# Mutations in a minibinder against a phage ABA sandwich domain-containing protein

A loop histidine, flanked by an asparagine and an arginine, marked one edge of the site on the target, a phage ABA sandwich domain-containing protein from Pseudomonadota. The binder was an 80-residue miniprotein. All structures and binding effects were computed, not measured.

Target sequence: MTDRELLELAAKAAGYDYRPEISDIAVGGIPGNWNPLDDDGDALRLAVQMRFNIEHMPPDAGDGPCVFVSDENHRDLAWVEFDGEEQRRPATRRAIVQAAAEIGRNMP

Starting binder sequence: PSLAERVGGMSPDEVRDLLEFVQNNIGLVDIPRLERVLVDEKLYNIIYLKKNPDGPPEDRREAEERVEAMQQILDVLVAQ

Structure prediction before any mutation:
Amino acid sequence: MTDRELLELAAKAAGYDYRPEISDIAVGGIPGNWNPLDDDGDALRLAVQMRFNIEHMPPDAGDGPCVFVSDENHRDLAWVEFDGEEQRRPATRRAIVQAAAEIGRNMP
Amino acid sequence: PSLAERVGGMSPDEVRDLLEFVQNNIGLVDIPRLERVLVDEKLYNIIYLKKNPDGPPEDRREAEERVEAMQQILDVLVAQ
């Protein structure tokens, strides 16, 4: 799934009118640059709106570090494995977007 | 052994026995502690499934059954 497809589905889940040509959303005519894959603030606002749990799983279970995102009931939505602490932040943004996209994918 | 080690070592049938215990004894359960443990152990089984799509069918089935039963317990705990 491409990044554009992820953002379209994540916006659908959040109720945004996403305009991929300019990486922007318009909700009730409110303009703004929106890309939760690239922006911590956009990702955090998305996670808060969706009420996600974000779980950082350590490698001590025989796996590399990863970030899991689940809904309020702990149902798993997305996971992103990463390598090195510098990658934790972008992996977390990606997991949040993928979780929202999973919800959007299952909407009519 | 710690609660995490006990739960992590459970077969699917043992997790289903735990579900029955929780359902019948909810007032005796340390909900935040058990919830934390179940989330972690469920996620380790999910990691196993994601990393081993072609793994032994019986091992994969057991992991799937653990995830389902652990989720059922979590559903009970969250509803409190």
């Amino acid at each position: 799934m491409t990044d554009r497809e992820l953002l379209e589905l994540a916006a659908k889940a959040a109720g945004y009118d996403y305009r991929p040509e300019i990486s922007d959303i318009a909700v009730g005519g409110i303009p703004g640059n929106w890309n939760p894959l690239d922006d911590d603030g956009d990702a955090l606002r998305l996670a808060v709106q969706m009420r996600f749990n974000i779980e950082h799983m350590p490698p001590d279970a025989g796996d590399g570090p990863c970030v899991f995102v689940s809904d309020e009931n702990h149902r798993d939505l997305a996971w992103v494995e990463f390598d090195g602490e510098e990658q934790r932040r972008p992996a977390t943004r990606r997991a949040i977007v993928q979780a929202a996209a999973e919800i959007g994918r299952n909407m009519p | 052994p710690s609660l995490a080690e006990r739960v992590g070592g459970m077969s699917p049938d043992e997790v289903r026995d735990l579900l029955e215990f929780v359902q019948n004894n909810i007032g005796l359960v340390d909900i935040p502690r058990l919830e934390r443990v179940l989330v972690d152990e469920k996620l380790y089984n999910i990691i196993y499934l994601k990393k081993n799509p072609d793994g032994p069918p019986e091992d994969r089935r057991e992991a799937e059954e653990r995830v389902e039963a652990m989720q059922q317990i979590l559903d009970v705990l969250v509803a409190q």

Binder helix 3 initially lay across the target's strand residues Glu55, Phe68 and Trp79 and the loop residue Met57. Helices 3 and 4 both met the target loop carrying His74 and Arg75. Each trial was compared with the template, the best design up to that point.

## Trial 1: R36Q+D40I

R36Q+D40I, when placed in the template, shifted predicted binding very unfavorably. On binder helix 3, Arg36 had formed a salt bridge with target Glu55, while Asp40 lay close to that same negative charge. The variant could not be placed reliably on the target. Losing the bridge may have outweighed any relief of repulsion, but the two effects were not separated.

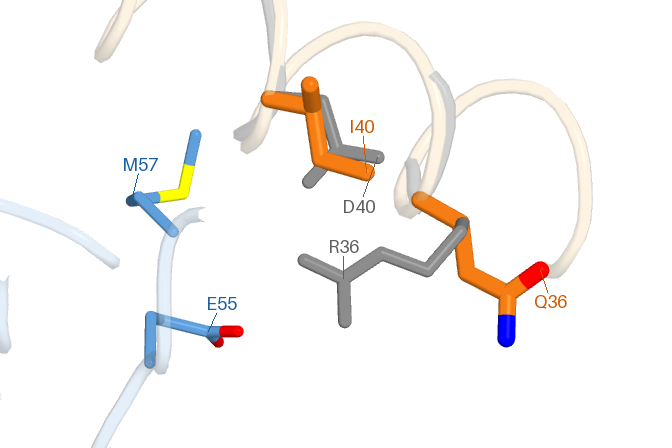
R36Q+D40I overlaid on the template's pose near target Glu55 and Met57, with old side chains gray, new ones orange and target residues blue. Dashes in these pictures mark polar contacts in a single prediction; some don't hold up in repeat predictions, and the text doesn't count them.

## Trial 2: L43F+Q71K

When L43F+Q71K was introduced, the modelled complex was much weaker. Binder Leu43 had rested against target Glu55, Met57 and Phe68. Gln71, on helix 4, had touched target Arg75 and hydrogen-bonded to the Asn73 backbone. No dependable pose emerged, though crowding by the phenyl ring and repulsion between lysine and Arg75 were both plausible causes.

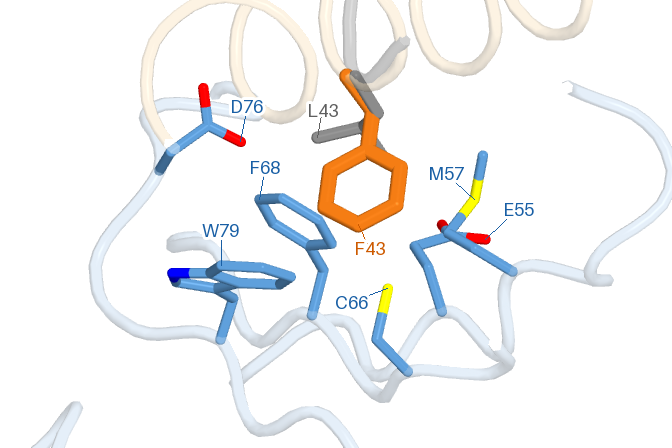
L43F superimposed on the template's pose, among target Glu55, Met57, Phe68 and Trp79.

## Trial 3: R36K+K50M

With R36K+K50M, the binder was predicted to bind far less readily, and its position became uncertain. Lysine kept the charge that binder Arg36 had offered target Glu55, but with shorter reach. Methionine resembled the aliphatic stem of binder Lys50, which had lain against target Trp79, but lacked its charge. Either difference might have mattered.

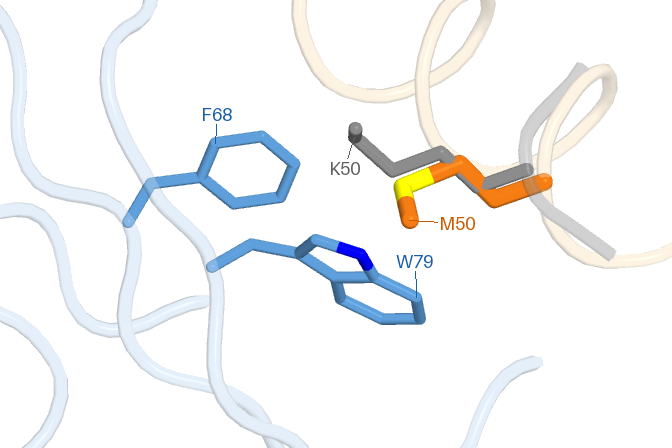
K50M laid onto the template's pose beside target Phe68 and Trp79.

## Trial 4: Y44N+Q71E

Y44N+Q71E moved computed binding sharply in the unfavorable direction. Binder Tyr44 had contacted target Met57 and hydrogen-bonded to Asp60, a span that asparagine could probably not cover. Glutamate at binder position 71 lacked the amide donor suited to the target's Asn73 backbone. Without a trustworthy pose, neither explanation could be checked.

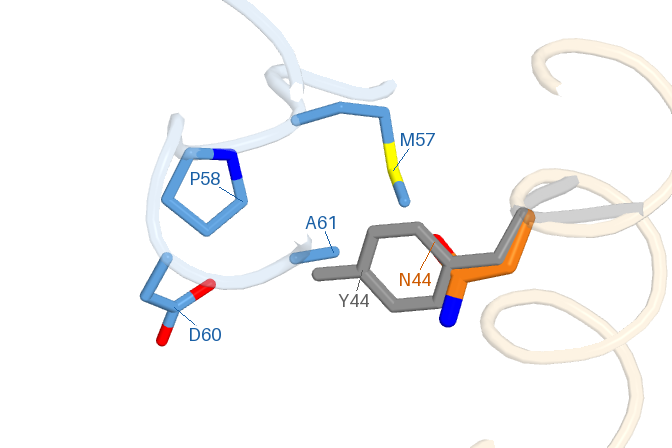
Y44N overlaid on the template's pose near target Met57, Pro58, Asp60 and Ala61.

## Trial 5: Q71Y

When Q71Y was introduced alone, the predicted complex was weaker. A rigid aromatic ring replaced the flexible binder glutamine that had engaged target Asn73 and Arg75. The binding geometry was unresolved, so no new contacts accounted for the result. The starting design was kept.

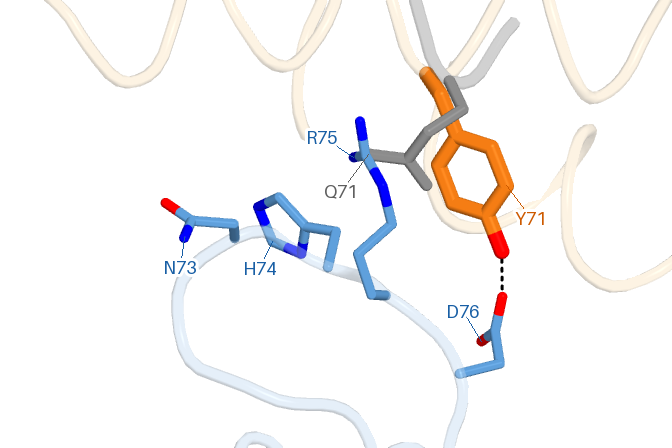
Q71Y beside target Asn73, His74, Arg75 and Asp76.

## Trial 6: E35K+L43N

Carrying E35K+L43N, the binder was expected to bind more readily, and it became the template. Binder Asn43 preserved leucine's contacts with target Met57 and Phe68 and added a hydrogen bond to Glu55. An amide of roughly leucine's size plausibly suited this boundary between nonpolar surface and a carboxylate.

Binder Lys35 still lay against target His74, without the hydrogen bond that Glu35 had made, and the bridge from binder Arg36 to target Glu55 disappeared. The gain belonged to the pair, since neither mutation was tested alone.

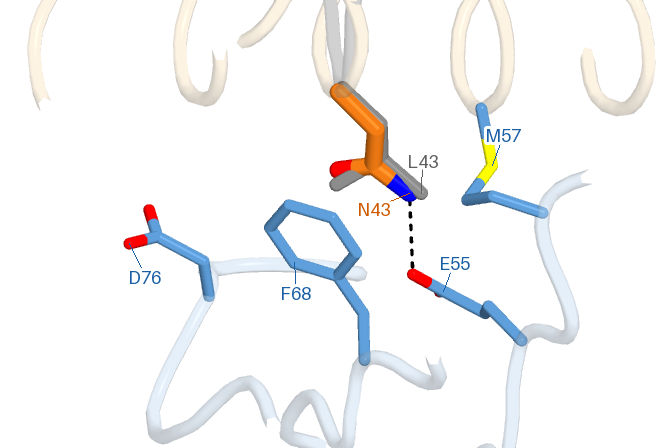
L43N among target Glu55, Met57, Phe68 and Asp76.

## Trial 7: N43H+Q71R

N43H+Q71R, placed in this template, shifted modelled binding strongly for the worse and left the pose in doubt. Histidine was bulkier than binder Asn43 and may not have reproduced its hydrogen bond to target Glu55. Arginine at binder position 71 put a positive charge where glutamine had adjoined target Arg75.

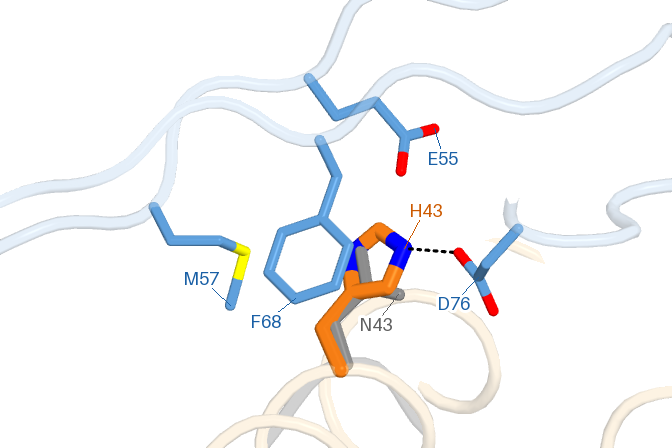
N43H near target Glu55, Met57, Phe68 and Asp76.

## Trial 8: K42R+L74K

When K42R+L74K was introduced, the computed complex was far weaker. Both binder residues had met target His74, Lys42 by hydrogen-bonding to its backbone and Leu74 through nonpolar contact. A broader guanidinium group and an added charge may have fitted poorly around the histidine, although no reliable arrangement was obtained.

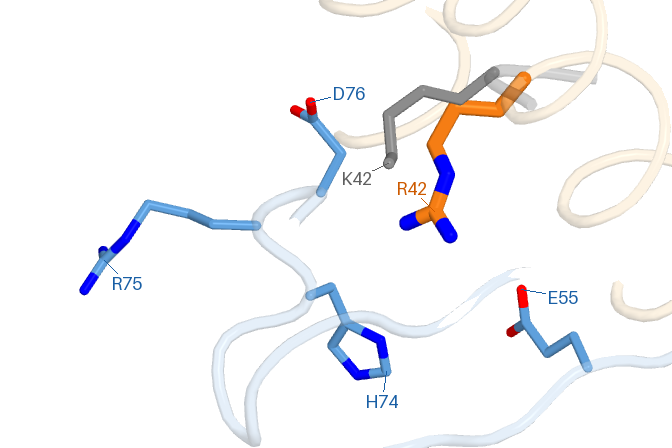
K42R near target Glu55, His74, Arg75 and Asp76.

## Trial 9: Q71Y

With Q71Y added to the E35K+L43N template, the binder was predicted to bind more readily, and the mutation was carried forward. Glutamine's bond to target Asn73 gave way to broader engagement of the loop. Binder Tyr71 lay against target His74 and Arg75, hydrogen-bonded through its backbone to Arg75, and bonded to both the backbone and side chain of Asp76. Tyrosine's flat ring and polar hydroxyl plausibly suited this mix of planar and charged groups.

Binder Lys42 also gained a salt bridge with target Glu55 and closer contact with His74, from which binder Lys35 withdrew. The same mutation had lowered predicted binding in trial 5, so its benefit apparently depended on Lys35, Asn43 or both.

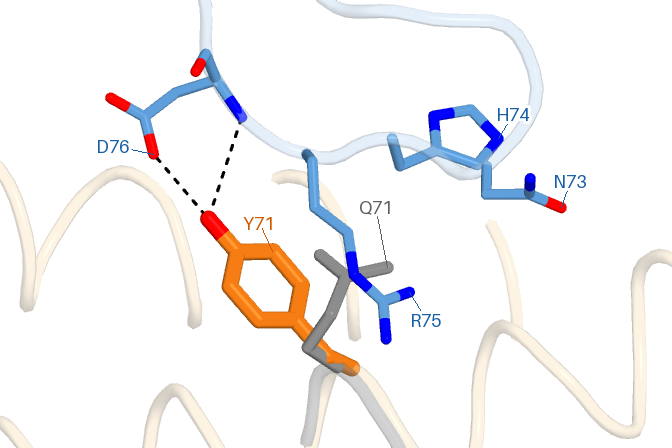
Q71Y alongside target Asn73, His74, Arg75 and Asp76.

## Trial 10: Y44F+Y71T

Y44F+Y71T shifted predicted binding very unfavorably, with no well-defined pose. Binder Tyr44 by then only grazed target Met57 and Ala61, whereas Tyr71 was extensively engaged with the His74 loop. Shortening the latter to threonine therefore seemed the likelier cause, though it was not isolated.

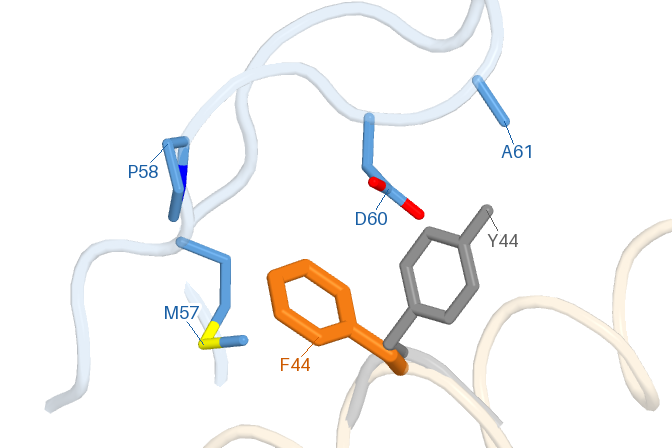
Y44F near target Met57, Pro58, Asp60 and Ala61.

## Trial 11: K35E+N43A

When K35E+N43A was introduced, the modelled complex was much weaker and its geometry uncertain. Binder Lys35, here returned to glutamate, had only brushed target His74. Alanine at binder position 43 could not hydrogen-bond to target Glu55 and offered little surface to Met57 and Phe68. That loss was a reasonable explanation, but the charge reversal may also have contributed.

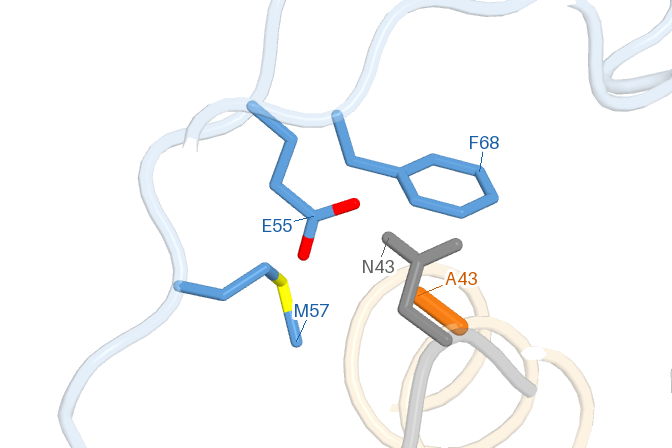
N43A facing target Glu55, Met57 and Phe68.

## Trial 12: V78F

Bearing V78F, the binder was expected to bind far less readily. Val78, on binder helix 4, had made only glancing contact with target Glu72, Asn73 and His74. Phenylalanine reached His74 fully, but binder Val39 and Leu74 both lost their contact with it, while binder Asp40 came against target Met57. The large ring appeared to displace a better-fitting arrangement around the histidine.

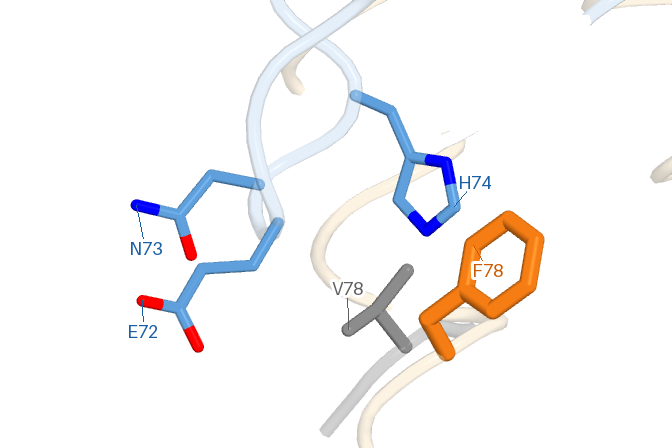
V78F beside target Glu72, Asn73 and His74.

## Trial 13: K42L+N43M

K42L+N43M, when placed in the template, shifted computed binding steeply downward. Binder Lys42 had linked target Glu55 to the His74 backbone, and Asn43 had also bonded to Glu55. Two nonpolar replacements could make none of these polar interactions and may have left the carboxylate without partners. The variant's placement remained unresolved.

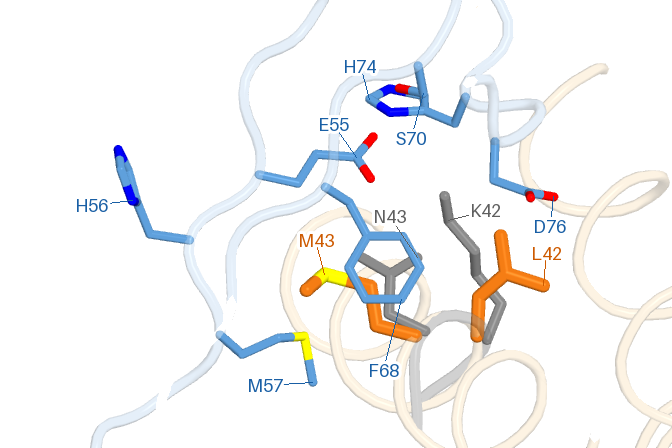
K42L+N43M laid onto the template's pose near target Glu55, Met57, Phe68 and His74.

## Trial 14: Y44K+D75E

When Y44K+D75E was introduced, the predicted complex was tighter, and both mutations entered the template. Binder Lys44, like the tyrosine before it, only skimmed target Met57. Binder Glu75 gave up the salt bridge that Asp75 had made with target Arg75 and merely brushed Asn73.

The new contacts arose elsewhere: binder Glu68 took over the bridge to target Arg75, and binder Ile47 reached target Asp63. The gain may thus have reflected a resettling of the helices, with neither mutation clearly responsible.

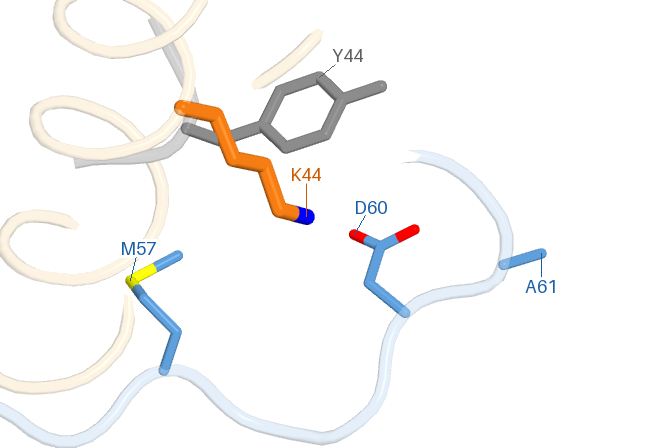
Y44K near target Met57, Asp60 and Ala61.

## Trial 15: R33E+D40I

With R33E+D40I, the binder was predicted to bind more readily, and this variant became the template. Binder position 33, on helix 3, had no persistent target contact with either side chain. Binder Ile40 lay against target Pro58, as Asp40 had, so the contacts alone did not explain the gain.

A nonpolar side chain may have suited the proline ring better than a carboxylate. However, D40I had also been part of the unfavorable pair in trial 1, so any benefit was not independent of the surrounding sequence.

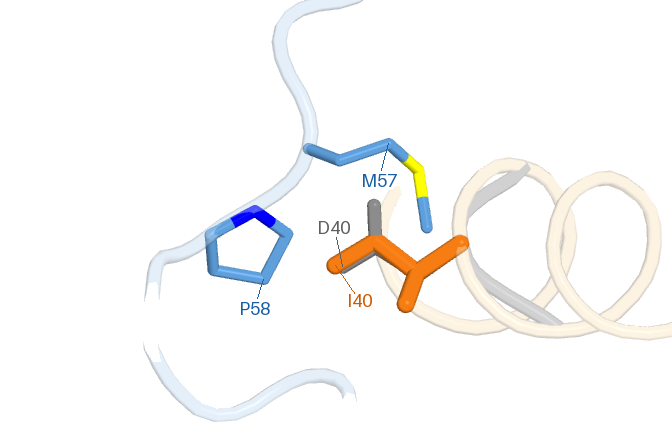
D40I beside target Met57 and Pro58.

## Trial 16: N43K+K50L

N43K+K50L shifted modelled binding heavily in the unfavorable direction, and no credible pose was found. Although lysine complemented the charge of target Glu55, it may have been too long for the space binder Asn43 occupied beside Met57 and Phe68. Leucine at binder position 50, like methionine earlier, removed a positive charge next to target Trp79.

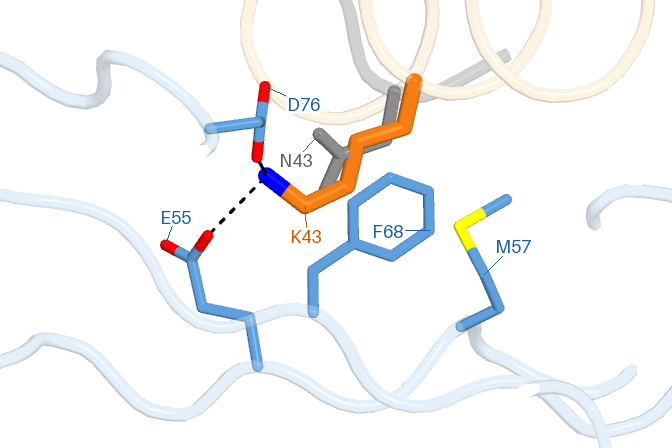
N43K among target Glu55, Met57, Phe68 and Asp76.

## Trial 17: K42Y

When K42Y was introduced, the computed complex was far weaker, and the binder could not be positioned with confidence. This single mutation isolated the importance of binder Lys42. Tyrosine could not replace its salt bridge to target Glu55 and probably could not match its fit against the His74 backbone. Together with the arginine and leucine variants, this suggested a need for both a slender shape and a positive charge.

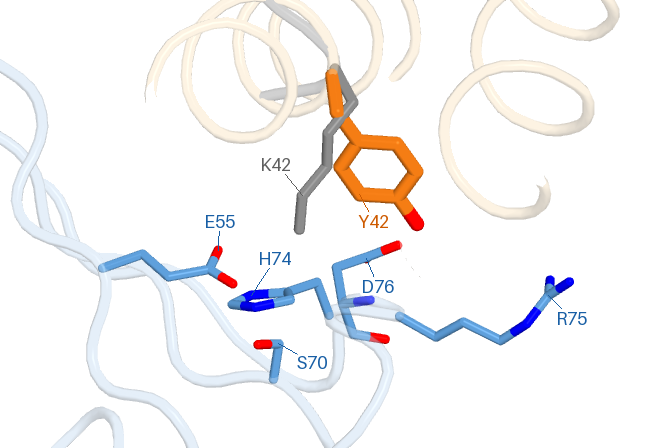
K42Y overlaid on the template's pose near target Glu55, Ser70, His74, Arg75 and Asp76.

## The resulting design

The best design came from trial 15 and carried R33E+E35K+D40I+L43N+Y44K+Q71Y+D75E. Its predicted binding was far better than that of the starting design, and its interface was modelled with confidence.

Final binder sequence: PSLAERVGGMSPDEVRDLLEFVQNNIGLVDIPELKRVLVIEKNKNIIYLKKNPDGPPEDRREAEERVEAMYQILEVLVAQ

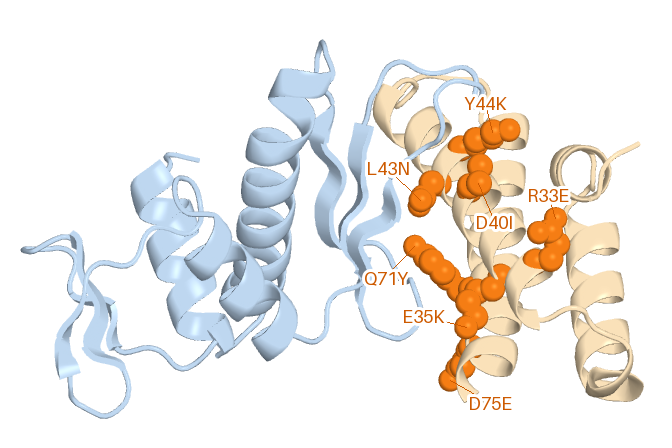
The whole final complex, with the target pale blue, the binder pale orange and side chains differing from the start as orange spheres.

## What the predictions favored

On helix 3, the predictions favored polar partners for target Glu55: a lysine at binder position 42, which also reached the His74 backbone, and a compact amide at 43, which also touched Met57 and Phe68. Aliphatic side chains supported them, with binder Val39 against target Glu55 and His74, Ile40 against Pro58, and Ile46 and Ile47 against Phe68. Farther along, binder Lys50 lay against target Trp79, and Lys51 paired with target Glu81. Binder Lys44 met target Ala61, though its own contribution was unclear.

On helix 4, the favored arrangement placed tyrosine at binder position 71 against target His74, Arg75 and Asp76, but only once Lys35 and Asn43 were present. Binder Leu74 helped enclose the histidine, and binder Glu68 supplied a countercharge for target Arg75.

The clearest predicted liabilities were aromatic replacements at binder positions 42 and 78. Variants that replaced Asn43, removed the charge at 50, or put a charged or small residue at 71 also fared badly in the models, although each included a second mutation.